# Fitting a minibinder to a Rhizobium lysozyme inhibitor domain

A tryptophan lies on the strands of this site, offering its broad indole ring in a neighbourhood of leucine, serine and acidic side chains. It belongs to the target, a C-type lysozyme inhibitor domain-containing protein from Rhizobium album. All structures and binding outcomes described here are computed, and none comes from an assay.

Target sequence: MAGLLVLSASGIPPAKATVLPSYAGSWDCGVGVFTFTRNTYDAGEGPLTAQRVDVEDGSYHFIFDDGYSFWVSVNGREMQWLSDASGDSFTCSRVTN

Starting minibinder, 84 residues: MSFEERKEERRKRFVEKVKKIVEEAKKRGEKPKLYLEVSPNPGGKVYPIGGEELTEENKDELLKKYPFFSFNIREALEILKKAQ

Folding the sequences together gives this model.
């Protein structure tokens, strides 16, 4: 079955792939809906893939290859979002069906 | 560092950057001007040459057009006003 060359073990980080991080999903930030997967972020203009997502003191630091970066902190159904470059910040609510 | 502490530090960093831009223009004998580099994503880069100029005259238009940048617009204009 040589044609079953799926991403079986090599290109995708496997650990915790079945458990989504707390920030995953969609969030109403007032100015727009921000949607996250494990390593992508979409504020309405299409998904951007993070180069790295670091964790510090319970907050997540999204870093992109062009120097864009921001922090998120999740507490229950609330997310706080903070730009590194500008200090713009939003308090967001989780969007449910 | 708590999220609120980080937020205050980033906002202070932004304010210091804007003040430096204004001070450097004044040292060159120039009228300080500030520009907003907008992007489709919130919290993008601010104040490169060639963005949209920030003035009291266009403040309300910019705030309506760029809600993602409300802190930047308001704070930068306040600094510019105080530096005159």
């Amino acid at each position: 079955m040589a044609g079953l060359l799926v991403l079986s073990a090599s290109g995708i980080p496997p650990a915790k792939a079945t458990v989504l991080p707390s920030y995953a999903g969609s969030w109403d930030c007032g100015v727009g809906v921000f949607t996250f997967t494990r390593n992508t972020y979409d504020a309405g203009e299409g998904p951007l893939t993070a180069q790295r997502v670091d964790v510090e003191d319970g907050s997540y630091h999204f870093i992109f290859d062009d120097g864009y970066s921001f922090w998120v902190s999740v507490n229950g159904r609330e997310m706080q979002w903070l730009s590194d470059a500008s200090g713009d910040s939003f308090t967001c609510s989780r969007v449910t069906n | 560092m708590s999220f609120e502490e980080r937020k205050e530090e980033r906002r202070k960093r932004f304010v210091e950057k804007v003040k430096k831009i204004v001070e450097e223009a004044k040292k060159r004998g120039e009228k300080p001007k500030l520009y907003l580099e907008v992007s489709p994503n919130p919290g993008g880069k601010v104040y490169p040459i060639g963005g949209e100029e920030l003035t009291e005259e266009n403040k309300d238009e910019l705030l309506k057009k760029y809600p993602f940048f409300s802190f930047n617009i308001r704070e930068a204009l306040e600094i510019l006003k105080k530096a005159q």

The binder's first helix lies across the target's Trp71 and Leu82. A segment around binder Pro42 meets target Tyr68, and the third helix reaches target Asp88. Each mutant is made from the best design so far, called the incumbent, and compared with it.

## 1. Arg10Tyr and Arg11Gln

Both replacements fall in the first helix, where Arg10 forms a salt bridge with target Asp84 and Arg11 hydrogen-bonds to the backbone of target Gly87. The pair is flagged for a possible large loss of affinity. No reliable binding arrangement emerges, so contacts cannot show which replacement is responsible.

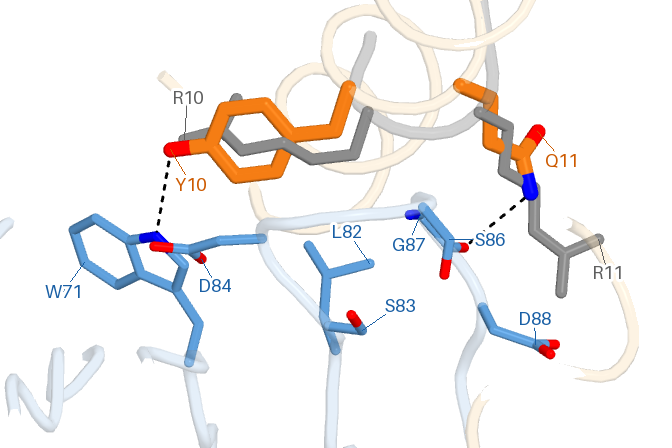
Arg10Tyr and Arg11Gln near target Asp84 and Gly87, with old side chains gray, new ones orange and target residues blue. Each close-up shows one of several predicted models, with close polar atoms joined by dashes; the discussion ignores those that don't recur across predictions.

## 2. Phe3Glu

Phe3, early in the first helix, rests against target Trp71, Val72, Ser73, Gln80, Trp81 and Leu82. The predicted outcome for Phe3Glu is a large loss of affinity. The mutant cannot be placed with confidence, probably because a carboxylate is costly to bury and replaces little of the ring's nonpolar surface.

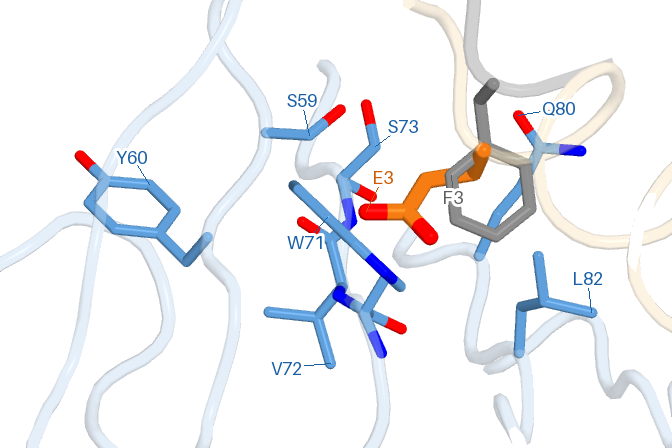
Phe3Glu, laid onto the earlier design's pose, beside target Trp71, Gln80 and Leu82.

## 3. Pro42Val

Pro42, in the binder's second strand, touches target Phe34, Ala43 and Trp81 and makes a backbone hydrogen bond to target Tyr68. With valine here, the binder is predicted to bind less readily. Val42 only grazes target Asp66 and Tyr68, and binder Gly43 loses its bond to target Ser83, although binder Asn41 gains target Leu48. Proline's ring may set the shape of this segment.

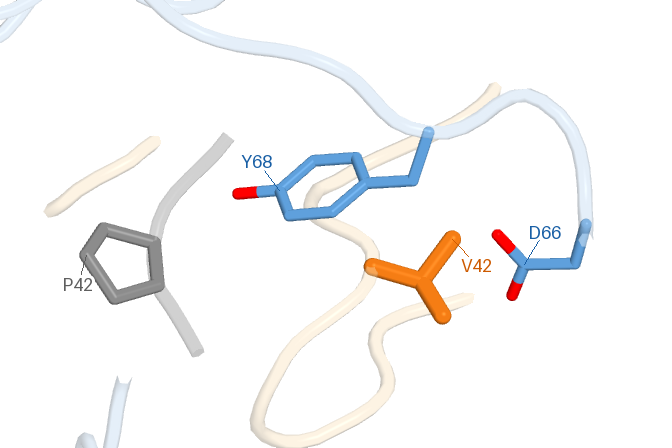
Pro42Val near target Asp66 and Tyr68, with the old binder laid onto the new pose.

## 4. Pro42Gly

The same proline, with its ring against the target's aromatic residues, now becomes glycine. Computed against the incumbent, the outcome is strongly negative for binding. There is no dependable model of the complex. As with valine, the result suggests that the starting design relies on proline's packing or stiffness.

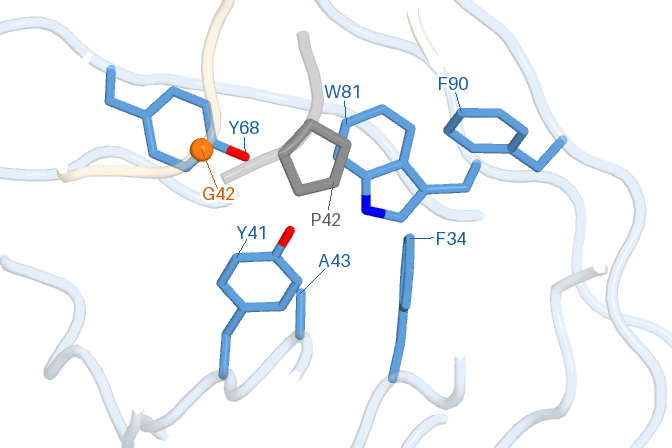
Pro42Gly, laid onto the earlier design's pose, among target Phe34, Tyr68 and Trp81.

## 5. Arg10Gln and Pro40Leu

Binder Arg10 pairs with target Asp84, while Pro40, in a loop, leans on target Glu45. Applied together, these replacements yield a much looser predicted binder. Its position on the target is uncertain, and the lost charge, an altered loop or both could be the cause.

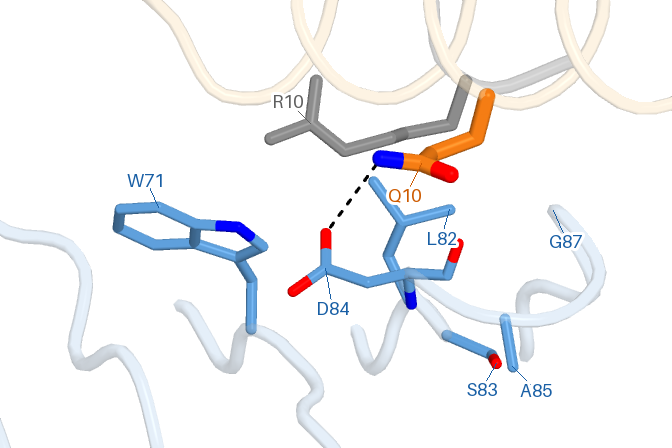
Arg10Gln beside target Trp71, Leu82 and Asp84.

## 6. Arg10Phe and Asn72Ser

Arg10, the partner of target Asp84, changes along with Asn72, which touches target Ser86 and hydrogen-bonds to target Asp88 from the third helix. Predicted binding strength seems far higher than for the incumbent, and both replacements are carried forward.

Phe10 lies against target Trp71, Leu82 and Asp84, while binder Arg13 takes over the salt bridge. Ser72 bonds to target Asp88 through both backbone and side chain, and binder Ser70 adds another backbone bond. Binder Phe68 reaches target Phe34 as Pro42 leaves target Phe34 and Ala43. Better nonpolar cover and better hydrogen bonding are both plausible causes, and this mutant cannot separate them.

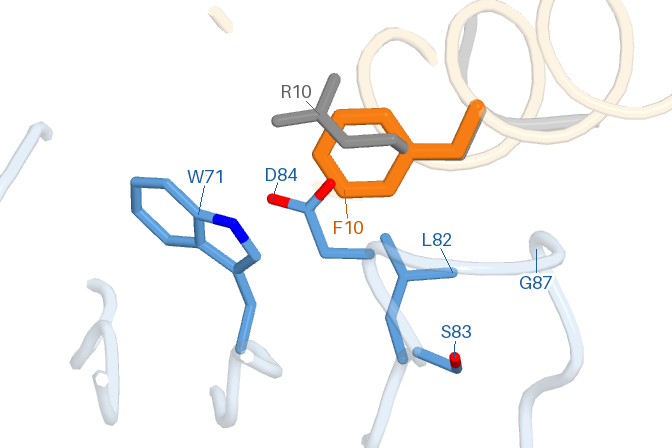
Arg10Phe beside target Trp71, Leu82 and Asp84.

## 7. Pro42Gly and Ser70Pro

In the incumbent, Pro42 touches target Tyr41, Tyr68 and Phe70, and the backbone of binder Ser70 bonds to target Asp88. The pair is flagged for a possible gain of affinity, and this mutant becomes the incumbent.

Gly42 scarcely meets target Tyr68, but Pro70 settles against target Asp88 and Phe90. Binder Asn41 gains a hydrogen bond to target Asp66, and binder Phe68 reaches target Ala43. Pro42Gly alone is very costly in the starting design, so its acceptance here may mean that the region around the third helix now bears more of the load.

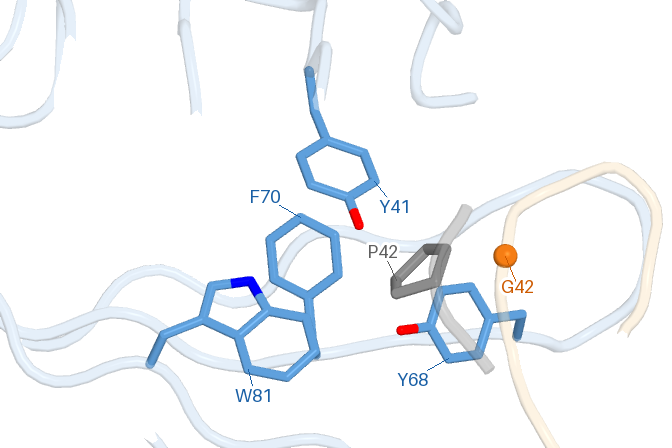
Pro42Gly near target Tyr41, Tyr68 and Phe70.

## 8. Lys7Asn and Phe14His

Along the first helix, Lys7 rests on target Leu82 and Phe14 on target Ser86. With both replaced, the binder is expected to bind much less readily. Asn7 keeps the leucine contact and bonds to target Ser89, but binder Arg11 loses its own bond to that serine, and His14 only brushes target Ser86. Smaller, more polar groups may cover this surface less well.

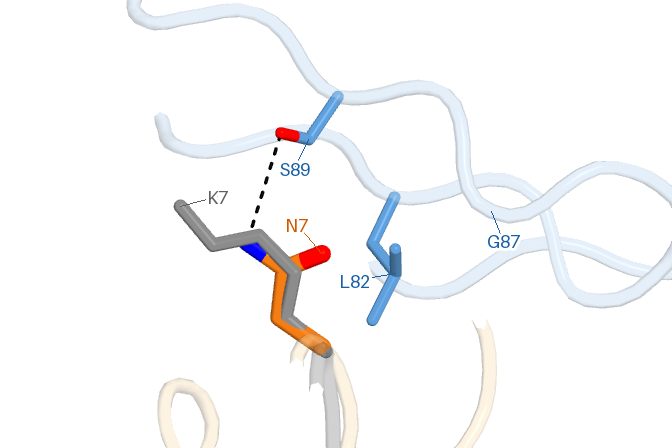
Lys7Asn near target Leu82, Gly87 and Ser89.

## 9. Phe3Val and Ser72Lys

Binder Phe3 covers the patch around target Trp71, and binder Ser72 hydrogen-bonds to target Asp88. The computed comparison with the incumbent is strongly negative for binding, and no trustworthy complex results. Valine may be too small for the patch, or lysine too long for serine's place, despite a charge that complements aspartate.

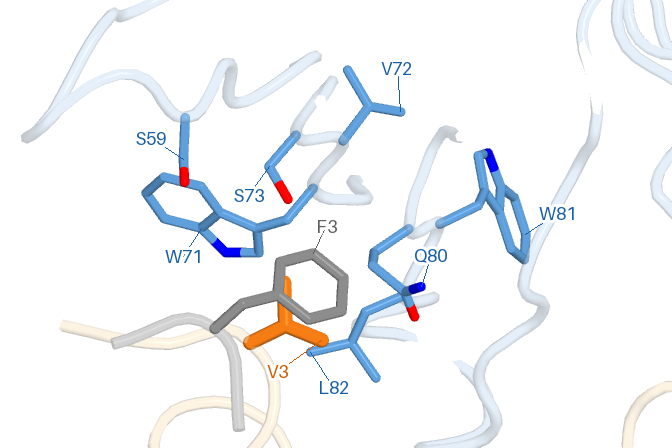
Phe3Val beside target Trp71, Ser73 and Leu82.

## 10. Arg11Asp

Binder Arg11 lies against target Gly87 and hydrogen-bonds to its backbone and to target Ser89. Arg11Asp yields a much looser binder in the prediction. Asp11 finds no lasting partner, and binder Phe10 slips from target Trp71 and Leu82 toward Ala85 and Ser86. Aspartate is short, cannot donate a side-chain hydrogen bond and may be repelled by target Asp88, all of which could unseat the helix.

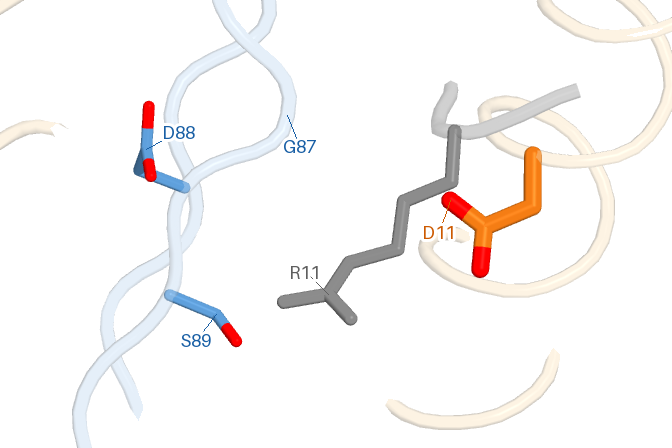
Arg11Asp near target Gly87, Asp88 and Ser89.

## 11. Arg6Lys and Arg11Tyr

Arg6, in the first helix, forms a salt bridge with target Glu56 and lies over target Trp71 and Leu82. Arg11 holds target Gly87 and Ser89. Modelled binding strength seems far lower than for the incumbent. Lys6 retains only the tryptophan contact, Tyr11 has no stable partner, and binder Phe10 again leaves target Trp71 and Leu82. The two lost polar attachments may help keep the helix in register.

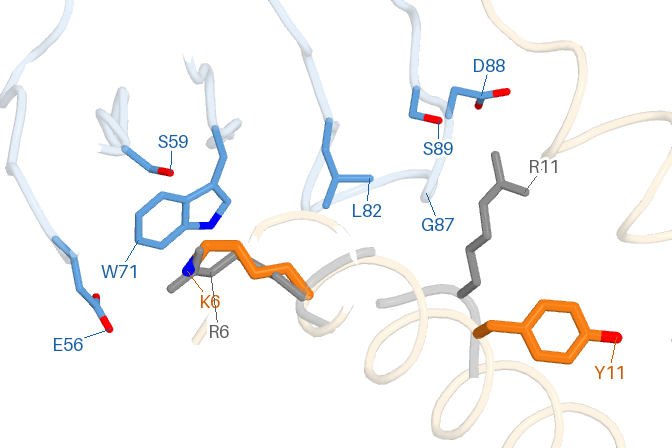
Arg6Lys and Arg11Tyr with target Glu56, Trp71 and Gly87.

## 12. Asn41Tyr and Gly43Met

The binder's loop residue Asn41 touches target Phe64 and hydrogen-bonds to target Asp66, while Gly43 just reaches target Tyr68. The prediction flags affinity as possibly unchanged, and the incumbent stays. The new tyrosine spreads over target Leu48, Phe64, Asp66 and Tyr68, and Met43 also meets Tyr68. The added packing may merely offset the lost hydrogen bond.

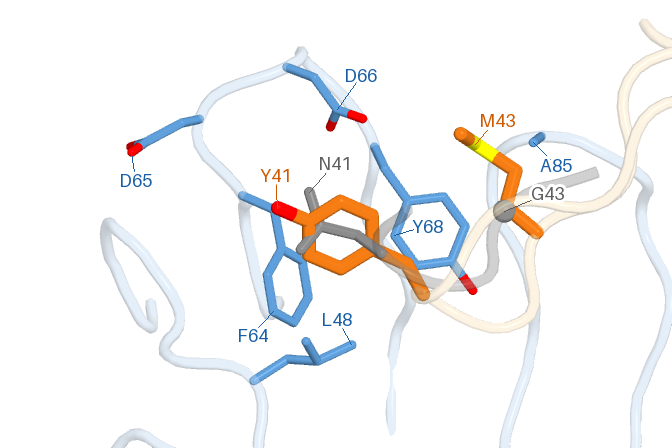
Asn41Tyr and Gly43Met with target Leu48, Phe64, Asp66 and Tyr68.

## 13. Arg6Glu and Phe69Leu

Binder Arg6 pairs with target Glu56, whereas Phe69, in the loop before the third helix, only skims target Ser86 and Asp88. The predicted outcome is a large loss of affinity. Leu69 keeps similarly faint contacts, but Glu6 has no salt bridge and hardly reaches target Leu82. Binder Met1 also loses its backbone bond to target Asp57. Repulsion between acids is a likely contributor, though Phe69Leu may share the cost.

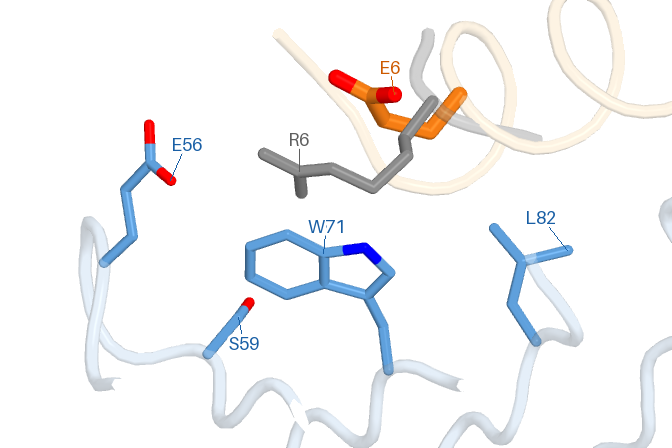
Arg6Glu near target Glu56, Trp71 and Leu82.

## 14. Phe69Lys and Ser72Tyr

Binder Phe69 sits at the margin of target Ser86 and Asp88, and Ser72 bonds directly to that aspartate. So altered, the binder is predicted to bind much less readily. It finds no convincing position on the target. Tyrosine may crowd the aspartate, or lysine may unsettle the loop.

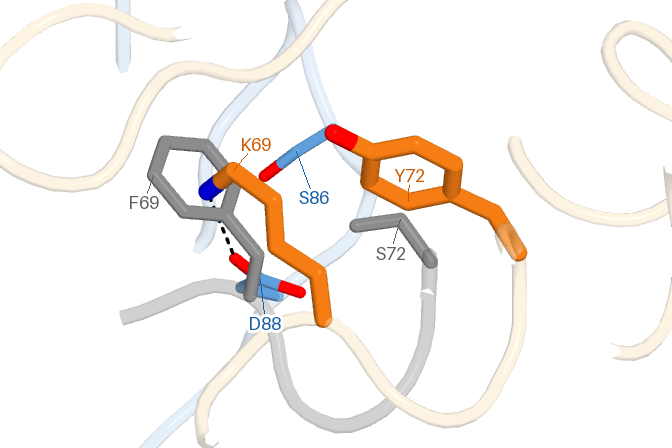
Phe69Lys and Ser72Tyr near target Ser86 and Asp88.

## 15. Phe10Ile and Arg11Gln

Binder Phe10 covers target Trp71, Leu82 and Asp84, and its neighbour Arg11 bonds to target Gly87 and Ser89. Computed against the incumbent, the outcome is about flat for binding, and the mutant is not kept. Ile10 retains target Leu82 and Asp84 but misses the tryptophan, while Gln11 preserves the backbone bond to target Gly87. Binder Arg6 trades its contact with target Leu82 for a salt bridge to target Asp57. Gains and losses may be cancelling.

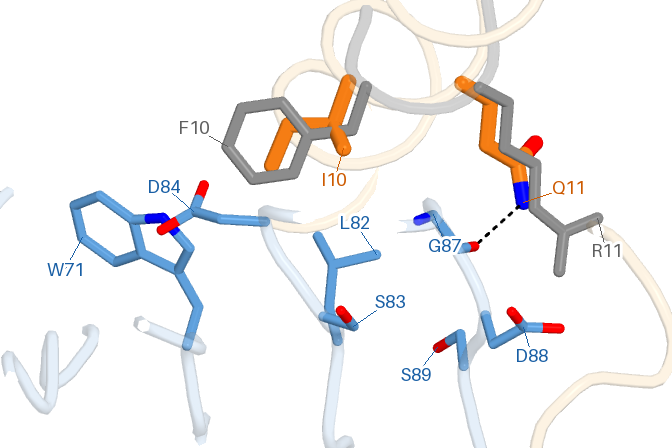
Phe10Ile and Arg11Gln with target Trp71, Leu82, Asp84 and Gly87.

## 16. Arg13His and Ser72His

Binder Arg13 holds target Asp84 by a salt bridge and a bond to its backbone, and binder Ser72 holds target Asp88. The two histidines yield a much looser predicted binder, with no well-defined complex. Histidine is mostly neutral, shorter than arginine and bulkier than serine, so it could disturb either attachment.

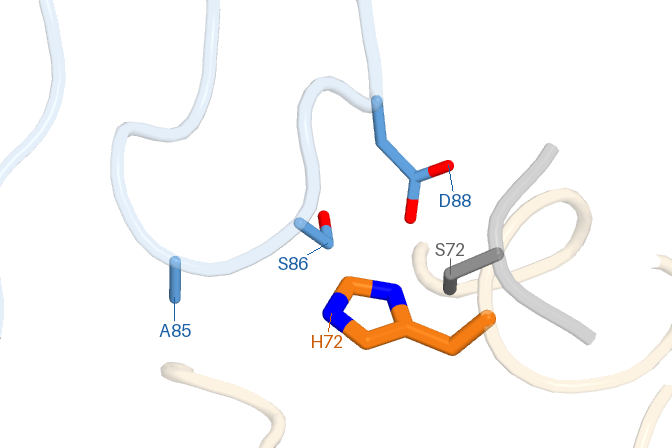
Ser72His near target Ala85, Ser86 and Asp88.

## 17. Arg11Gln

Binder Arg11, bonded to target Gly87 and Ser89, now becomes glutamine with no accompanying change. Predicted binding strength seems higher than for the incumbent, and the replacement is carried forward.

Gln11 gives up target Ser89 but keeps the packing and backbone bond at target Gly87, which aspartate and tyrosine both lack. Elsewhere, binder Lys7 meets target Ser89, and binder Asn41 gains a backbone bond to target Tyr41. A neutral donor of suitable reach appears sufficient. Mutant 15 differs from this one only by Ile10, which implies a predicted preference for phenylalanine there.

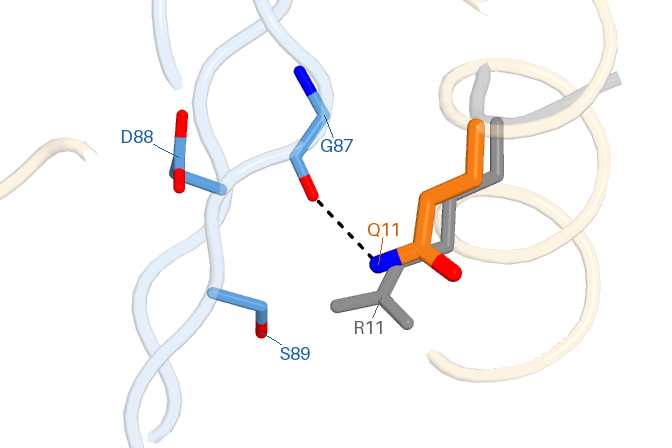
Arg11Gln near target Gly87, Asp88 and Ser89.

## 18. Phe69Thr

Binder Phe69 makes only glancing contact with target Ser86 and Asp88. Phe69Thr is flagged for a possible loss of affinity. Thr69 just brushes the aspartate, and distant contacts shift in both directions: binder Asn41 releases target Asp66, while binder Gly43 gains a bond to target Tyr68. The local contacts do not explain the result.

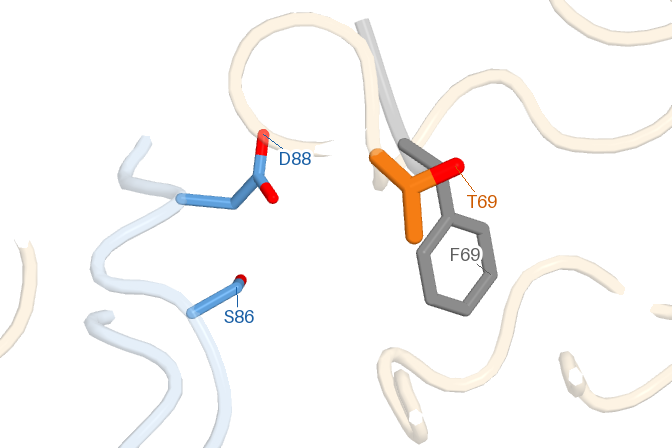
Phe69Thr near target Ser86 and Asp88.

## 19. Phe69Trp

The same phenylalanine, at the fringe of target Ser86 and Asp88, is exchanged for a larger ring. The predicted outcome is a loss of affinity. Trp69 rests more fully on target Ser86, but binder Phe3, Asn41 and Phe71 lose packing against target Ser73, Asp66 and Gly87, respectively. Since both smaller and larger residues fall short, phenylalanine may serve the binder's own shape.

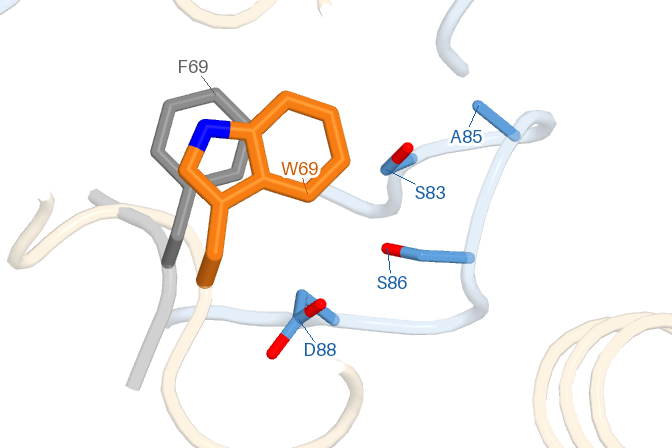
Phe69Trp near target Ser83, Ser86 and Asp88.

## The resulting design

The best design is mutant 17, which carries Arg10Phe, Arg11Gln, Pro42Gly, Ser70Pro and Asn72Ser. It is predicted to bind far better than the starting design, and its interface is modelled with confidence.

Final sequence: MSFEERKEEFQKRFVEKVKKIVEEAKKRGEKPKLYLEVSPNGGGKVYPIGGEELTEENKDELLKKYPFFPFSIREALEILKKAQ

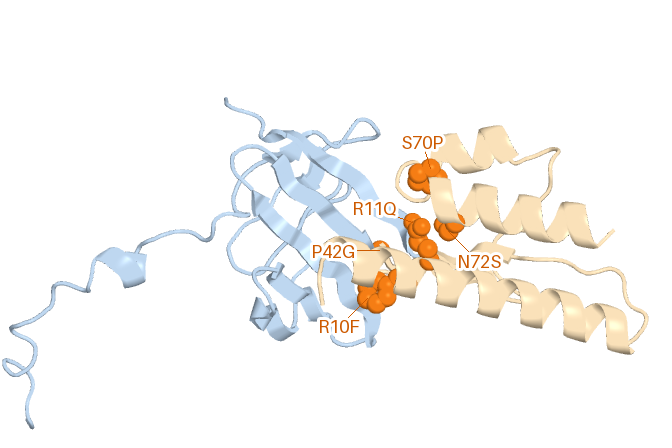
The whole final complex, with the target pale blue, the binder pale orange and side chains that differ from the start as orange spheres.

## What the target asks of a binder

The predictions favor aromatic cover for target Trp71 and Leu82, supplied by binder Phe3 and Phe10. Polar attachments flank this patch: binder Arg6 pairs with target Glu56, and position 11 donates a hydrogen bond to the backbone of target Gly87, with glutamine preferred to arginine. Acids at binder positions 3 and 11 bring large predicted losses, as does a pair that includes an acid at position 6. Binder Lys7 and Phe14, tested only together, are best retained.

At target Asp88, the favored designs place a small serine at binder position 72, bonding through both backbone and side chain. Every mutant with lysine, tyrosine or histidine there fares poorly, though each carries a second replacement. Nearby, binder Pro70 meets target Phe90, and binder Phe68 covers target Val31, Phe34, Ala43 and Phe90.

The predictions also favor keeping binder Phe69 despite its slight contact, and they offer no reward for enlarging binder positions 41 and 43 together. They accept glycine at binder position 42 only alongside Phe10, Pro70 and Ser72, so removing Pro42 without such support is best avoided.